Reading a minibinder interface, mutation by mutation

The target is a yeast cell wall synthesis Kre9/Knh1-like N-terminal domain-containing protein from the Mucorineae fungi, and the sequence here may be just one domain of it. The binding site combines a largely hydrophobic helix near the start of the chain with a surface of strands and loops.

Target sequence: MKFYTAILYFSCLIASVLGQTSTTTPAPLNAGVAITNPVLNATAYAGSNYTISWTILDPNATTIETISLMDGNAAALTLVIHNILTNGSIPVSDLHYNWTIPANLTSRQDYALAMRGNNSYVTYSSFFSIINNNATSNNATSK

The binder is a 65-residue miniprotein with two helices joined by a loop.

Starting design: SEEEIKILKMMVRMIEETIQDTKEGKVKGEKGPLSAKEAKEFLRELYILKNAVMAYIFELFELNQ

Structure prediction before any mutation:
């Protein structure tokens, strides 16, 4: 047990900033799911498959309509990919999606996923890294 | 501001570390380790809090565009 008291206090402070304790404040809007992978600072590789996973928070959450890839660079927000889903919406009950990461993505440590649910609200992942090995893999492009 | 984003990213780190500690059974309540039910409820609250912070970070980014 390391940080539970501090985190409980921190949670109360966030609720106070949002107006009051959670007993009288509406819950923050989300897609009714929680993204469990990627975790903070997870590493994925451009051109590889990556498994996105989530858990269900709200029994009314039934479909994930889109999953967007965002770049959270402090200087600029960029929507990198509007929707990574290739065959339309997917059932929330799948609890995972195998994402084939485009090979042309720039290496960055501040990517995040945004899942839009059937309620039209969004759940975000933590920031994670995508590494493009093409920059480190020798490529005979001078020809 | 850039300082606000740094603070918010630190909050996300702290929340994520607590999520991982909770999954590993390292978080204790006043009477000892959390039960499975207590841990599940705590994780739900942590994920909701993390999403609120992440949403606010991206709103700050949009305001800077």
């Amino acid at each position: 047990m390391k940080f539970y008291t501090a985190i409980l206090y921190f949670s109360c402070l966030i609720a106070s900033v949002l107006g009051q304790t959670s007993t009288t404040t509406p819950a923050p809007l989300n897609a009714g799911v929680a993204i469990t992978n990627p975790v903070l600072n997870a590493t994925a590789y451009a051109g590889s498959n990556y498994t996105i996973s989530w858990t269900i928070l709200d029994p009314n959450a039934t479909t994930i309509e889109t999953i967007s890839l965002m770049d959270g660079n402090a200087a600029a927000l960029t929507l990198v990919i509007h929707n990574i889903l290739t065959n339309g919406s997917i059932p929330v009950s799948d609890l995972h999606y195998n994402w084939t990461i485009p090979a042309n993505l720039t290496s960055r440590q501040d990517y995040a996923l945004a899942m839009r649910g059937n309620n039209s609200y969004v759940t975000y992942s933590s920031f994670f890294s995508i590494i493009n090995n093409n920059a480190t893999s020798n490529n005979a492009t001078s020809k | 501001s850039e300082e606000e984003i740094k603070i918010l990213k630190m909050m996300v780190r702290m929340i994520e570390e607590t999520i991982q500690d909770t999954k590993e059974g390292k978080v204790k309540g006043e009477k000892g380790p959390l039960s499975a039910k207590e841990a599940k409820e705590f994780l739900r609250e942590l994920y909701i809090l993390k999403n609120a912070v992440m949403a606010y970070i991206f709103e700050l980014f949009e305001l800077n565009q």

All structures and binding outcomes here are computed predictions, not measurements. Each step mutates the best design so far, called the template, and is compared with it. Mutations always refer to the binder.

Problem: Is the target predicted to be bound less tightly after M11I?

Solution: No, about equally tightly, and the template stays. Met11, on the binder's first helix, rests against Phe10 and Ile14 of the target helix, while isoleucine finds no lasting contact. That packing appears to contribute little in this design.

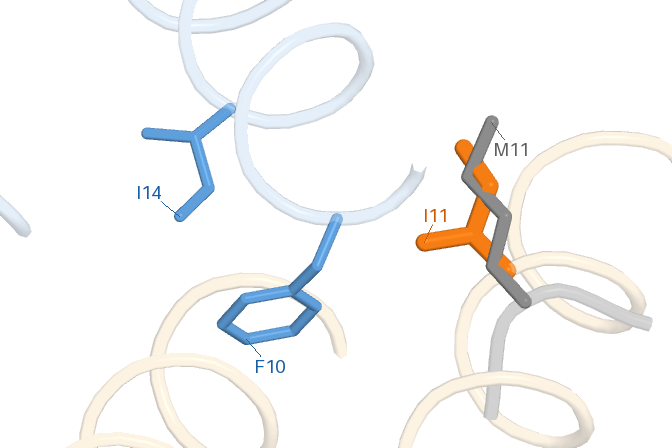
M11I with target Phe10 and Ile14, showing the old side chain in gray, the new one in orange and target residues in blue. Only one of the repeated predictions is pictured each time, with dashes for its possible hydrogen bonds; some don't hold up in repeat predictions, and the text doesn't count them.

Problem: Ranking K50R plus A55I against the template, which is expected to bind more strongly?

Solution: The variant, by a wide predicted margin, and it becomes the template. Both positions lie on the second helix. Lys50 hydrogen bonds to target Ser126; arginine keeps that bond and adds one to the backbone of target Ile35, as its broad guanidinium group can donate in several directions. Ile55 meets target Tyr124 as alanine does, but offers more hydrophobic surface. Either mutation could explain the gain, and this step cannot separate them.

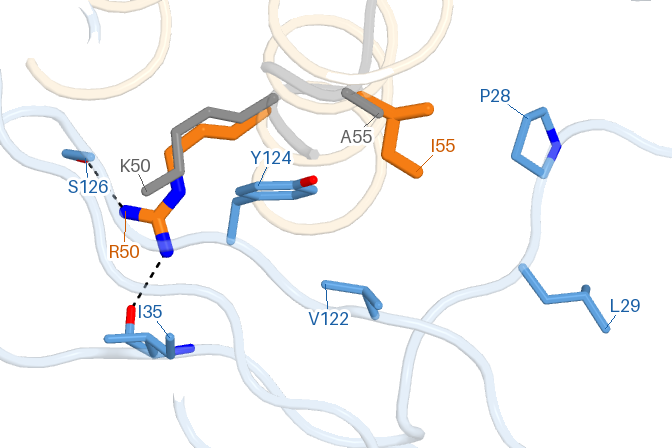
K50R and A55I with target Pro28, Ile35, Tyr124 and Ser126.

Problem: Would swapping the template for the Q20L plus R50W variant improve predicted binding?

Solution: No, it is a major setback, and both mutations are dropped. In the template, Gln20 on the first helix only grazes target Val39, while Arg50 bonds to target Ile35 and Ser126. The variant cannot be placed reliably, so its contacts are unknown. Replacing arginine with a bulky ring is a plausible cause, though Q20L may contribute.

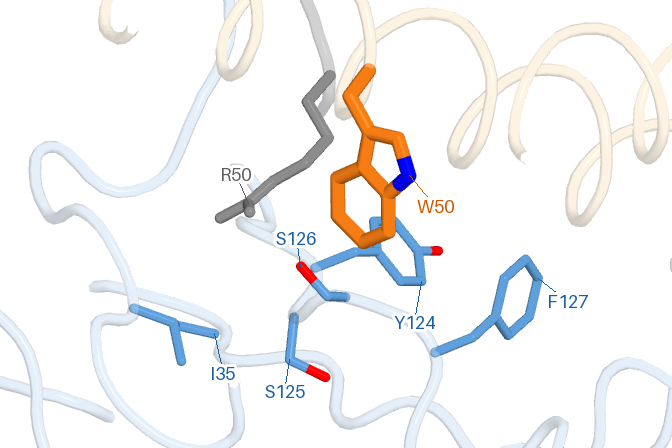
R50W with target Ile35, Tyr124, Ser126 and Phe127.

Problem: Is modelled binding diminished in the E59R variant?

Solution: Yes, it is predicted to be diminished, so Glu59 stays. This second-helix glutamate lies against target Tyr124 and hydrogen bonds to it. Arginine gives up both interactions and merely brushes target Leu18. A carboxylate can accept a hydrogen bond from a tyrosine hydroxyl, which probably makes it the better partner.

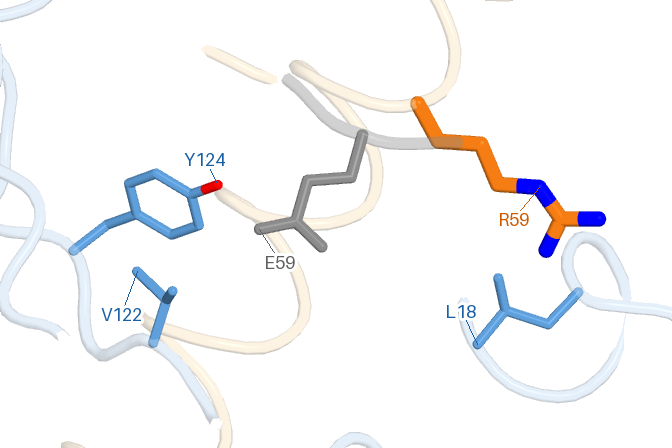
E59R with target Leu18, Val122 and Tyr124.

Problem: Is computed binding worse or better with R50A?

Solution: Far worse in the prediction, and the template keeps Arg50. Alanine loses the hydrogen bonds to target Ile35 and Ser126 and holds no stable contact, and the binder shifts on the target. This suggests that the arginine helps position the second helix.

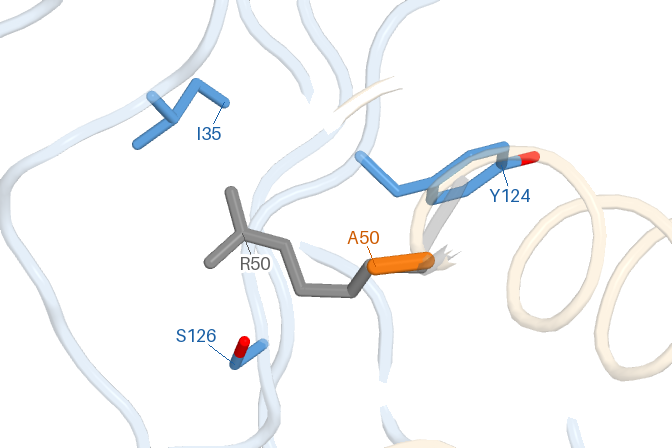
R50A with target Ile35, Tyr124 and Ser126.

Problem: What is the predicted binding consequence of I5M together with F58Y?

Solution: Sharply reduced binding is expected, so neither is kept. On the first helix, Ile5 touches target Ala74 and Leu77, whereas methionine retains only Ala74. On the second, Phe58 sits in a pocket that includes target Met70, Leu77, Ala112, Tyr124 and Phe127. Tyrosine keeps those neighbours and even hydrogen bonds to the backbone of target Gly72. Burying its hydroxyl may cost more than that bond repays, but I5M could also be responsible.

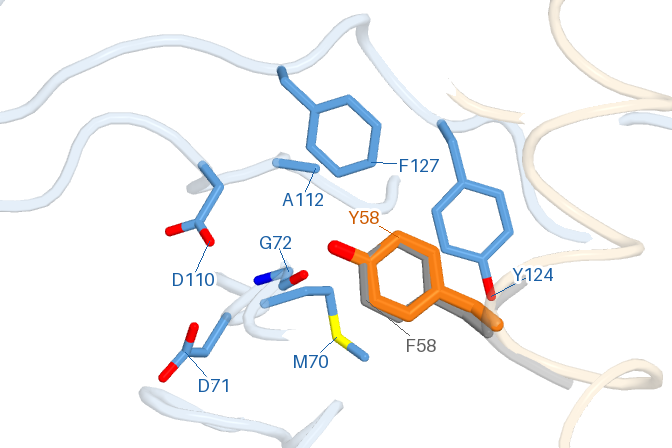
F58Y with target Met70, Gly72, Ala112, Tyr124 and Phe127.

Problem: Is the target expected to be bound less tightly after G29N and Y56R?

Solution: No, more tightly in the prediction, and the pair joins the template. Gly29 in the binder's loop has no persistent contact, while asparagine lightly touches target Phe3 and Tyr4. On the second helix, Tyr56 only skims target Val17 and Leu18, but arginine settles against Leu18, presumably using its hydrocarbon stem. Elsewhere, binder Met11 and Phe42 gain contacts on the target helix as the binder's N-terminal end leaves target Ala74 and Leu77. A closer fit along that helix may be the benefit, though neither mutation can be credited alone.

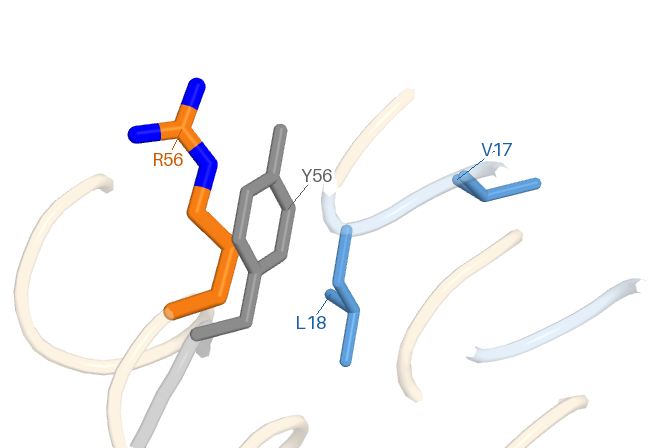
Y56R with target Val17 and Leu18.

Problem: Between R50L and the template, which is modelled to bind more strongly?

Solution: The template is predicted to be stronger and is retained. Here Arg50 hydrogen bonds to the backbone of target Ile35, while leucine scarcely reaches target Ser126. As with alanine, a nonpolar side chain seems unable to replace a long hydrogen bond donor.

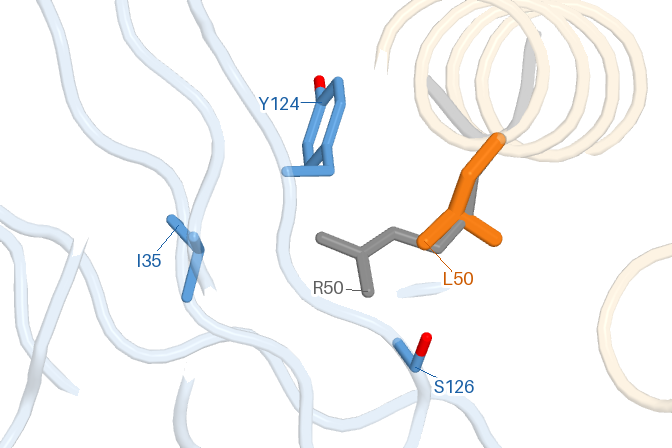
R50L with target Ile35, Tyr124 and Ser126.

Problem: Would trading the template for the M54G variant improve expected binding?

Solution: No, it is a severe predicted setback, and Met54 remains. From the second helix, methionine nestles against target Tyr124, Ser126 and Phe127. The glycine variant yields no trustworthy bound arrangement. Glycine removes the side chain and tends to destabilise helices, so both packing and folding may suffer.

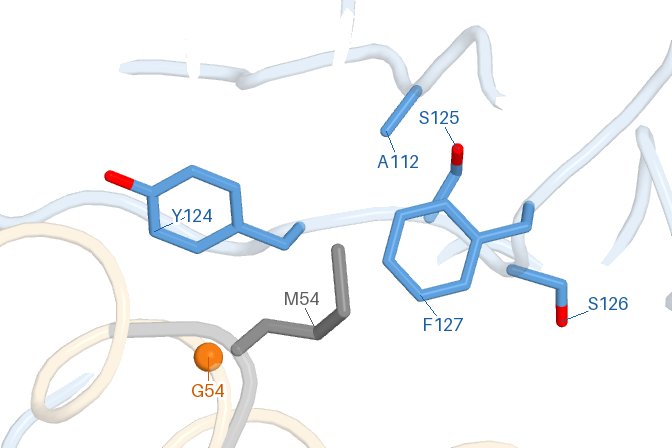
M54G with target Ala112, Tyr124, Ser126 and Phe127.

Problem: Is predicted binding diminished in the D21Q variant?

Solution: Yes, it is diminished, and the mutation is set aside. Asp21 on the first helix makes glancing contact with target Lys2, which glutamine does not maintain. Binder Leu49 also loses touch with target Ser11. Opposite charges attract without close packing, so removing the negative charge may explain the loss.

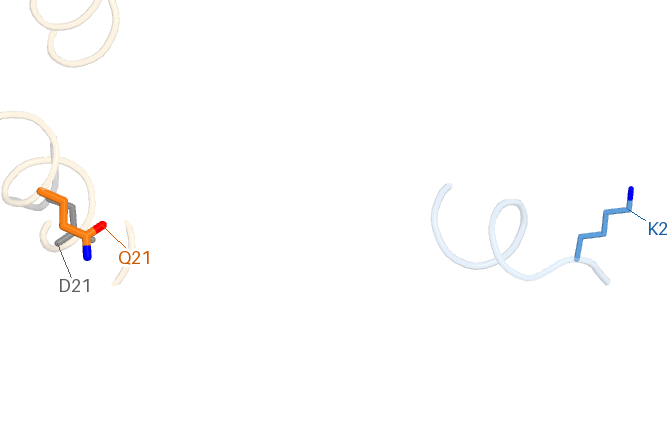
D21Q with target Lys2.

Problem: Is modelled binding worse or better with N29M and F58W?

Solution: Much worse by prediction, so the template stands. Met29 brushes target Phe3 and Tyr4 just as asparagine does. Trp58 stays in the pocket, gaining target Asp71 but losing Ala112, while binder Phe42 loses target Tyr4. The larger ring may fit poorly. Both replacements of Phe58 accompany large losses, but each comes with another mutation, so the case against them is indirect.

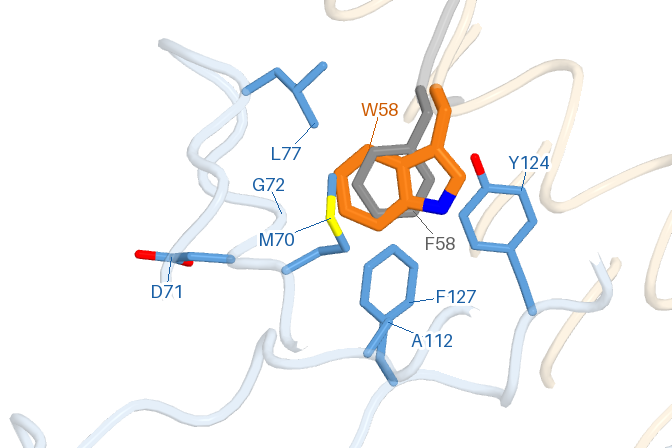
F58W with target Met70, Asp71, Leu77, Ala112, Tyr124 and Phe127.

Problem: In short, what does E16L do to computed binding?

Solution: It greatly reduces predicted binding and is discarded. Glu16 on the first helix leans on target Leu40 and hydrogen bonds to target Ser126. With leucine, the complex is too uncertain to read contacts from. Leucine could supply hydrophobic packing but not that hydrogen bond, so the polar tip probably matters.

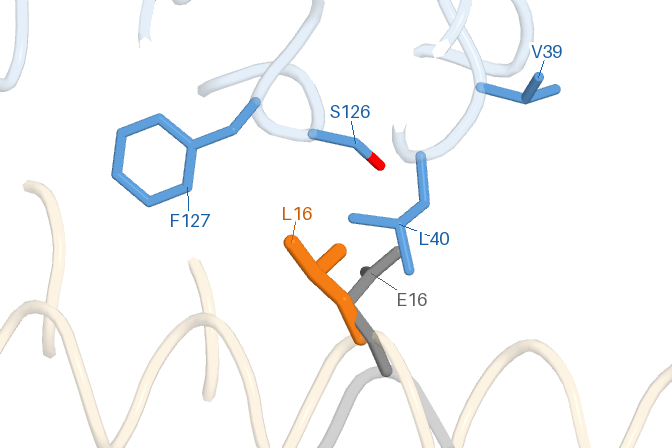
E16L with target Val39, Leu40, Ser126 and Phe127.

Problem: Is the target predicted to be held less tightly after F42I?

Solution: No, about as tightly, and the template keeps Phe42. At this second-helix position, both side chains lie against target Tyr4 and Ile7. Hydrophobic bulk appears sufficient here, with or without an aromatic ring.

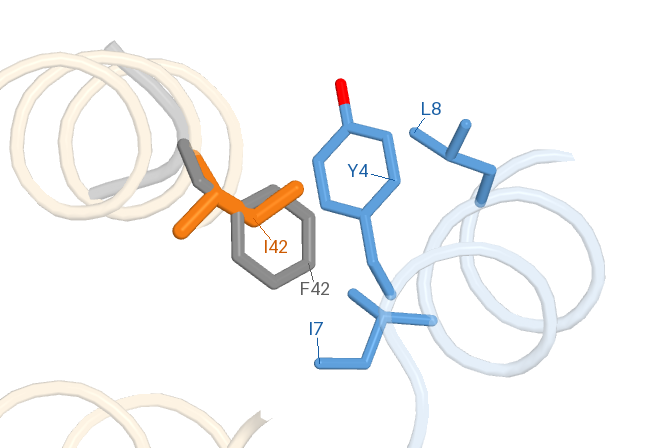
F42I with target Tyr4, Ile7 and Leu8.

Problem: Ranking I57E against the template, which is expected to bind more strongly?

Solution: The template, by a large predicted margin, so Ile57 stays. Both isoleucine and glutamate reach target Phe127 from the second helix, so the contact alone does not explain the result. The likely penalty is a charge placed against a hydrophobic ring. Contacts also rearrange elsewhere, with binder Lys9 leaving target Phe127 and binder Asn51 leaving target Thr123.

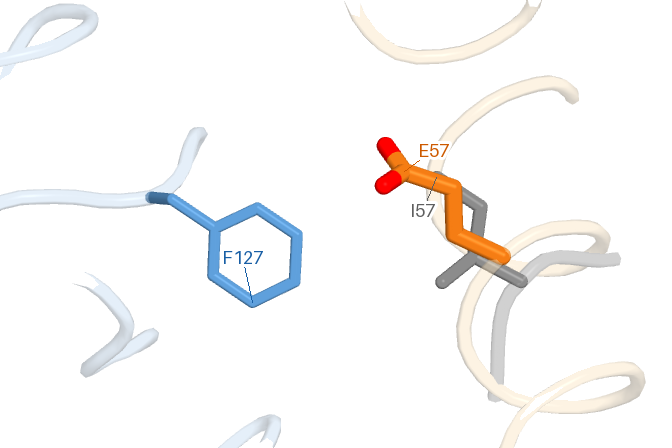
I57E with target Phe127.

Problem: Would swapping the template for the F61L variant improve modelled binding?

Solution: Yes, an improvement is predicted, and this becomes the template. Near the end of the second helix, Phe61 rests only on target Gly72. Leucine keeps that contact and adds target Ala74 and Thr78. Nearby, binder Phe58 gains target Asp71 and binder Gln65 gains target Leu77. The smaller side chain seems to let the helix end settle against this target loop.

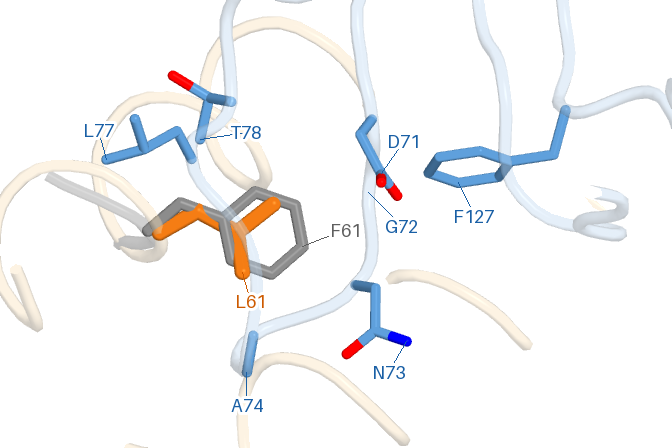
F61L with target Gly72, Ala74, Leu77 and Thr78.

Problem: Is computed binding diminished in the variant carrying L8F and Y47S?

Solution: Yes, it is predicted to weaken, and neither mutation is carried forward. On the first helix, Leu8 hardly reaches target Leu18, while phenylalanine presses against target Val17 and Leu18. On the second, Tyr47 lies against target Ala34, which serine only grazes. Losing the tyrosine ring may outweigh the new packing, or the phenylalanine may itself be unfavorable.

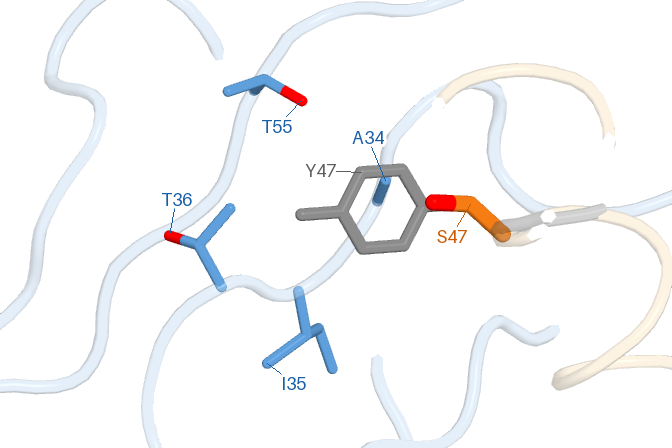
Y47S with target Ala34, Ile35, Thr36 and Thr55.

The best design overall carries G29N, K50R, A55I, Y56R and F61L. It is predicted to bind far better than the start, and its interface is modelled with confidence.

Final design: SEEEIKILKMMVRMIEETIQDTKEGKVKNEKGPLSAKEAKEFLRELYILRNAVMIRIFELLELNQ

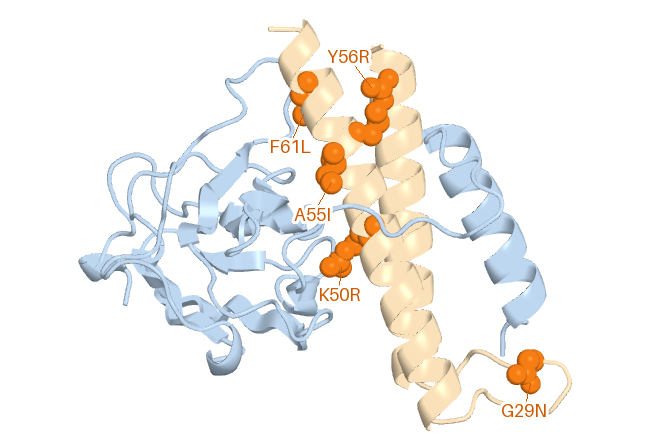
The final complex, with the target in pale blue, the binder in pale orange and side chains that differ from the start as orange spheres.

So what does this target want? The predictions favor a hydrophobic face on the binder's second helix, where Met54, Ile55, Ile57 and Phe58 cover the patch around target Tyr124 and Phe127. Glycine at 54 and glutamate at 57 are strongly disfavored. Phenylalanine is the safest choice at 58, on evidence from paired mutations, while leucine suits position 61 better than phenylalanine.

Around that face, the predictions favor specific polar partners: binder Arg50 for the backbone of target Ile35, Arg50 and Glu16 for target Ser126, and Glu59 for target Tyr124. Binder Asp21, which forms a salt bridge with target Lys2 in the final complex, is also worth keeping. Hydrophobic replacements at 16 or 50, a reversed charge at 59 and a neutral amide at 21 are best avoided.

Along the target helix, the predictions are more tolerant, accepting isoleucine at binder position 11 or 42. They favor the binder's Asn29 and Arg56 as a pair, and prefer its Leu8 and Tyr47 to the combination of phenylalanine and serine.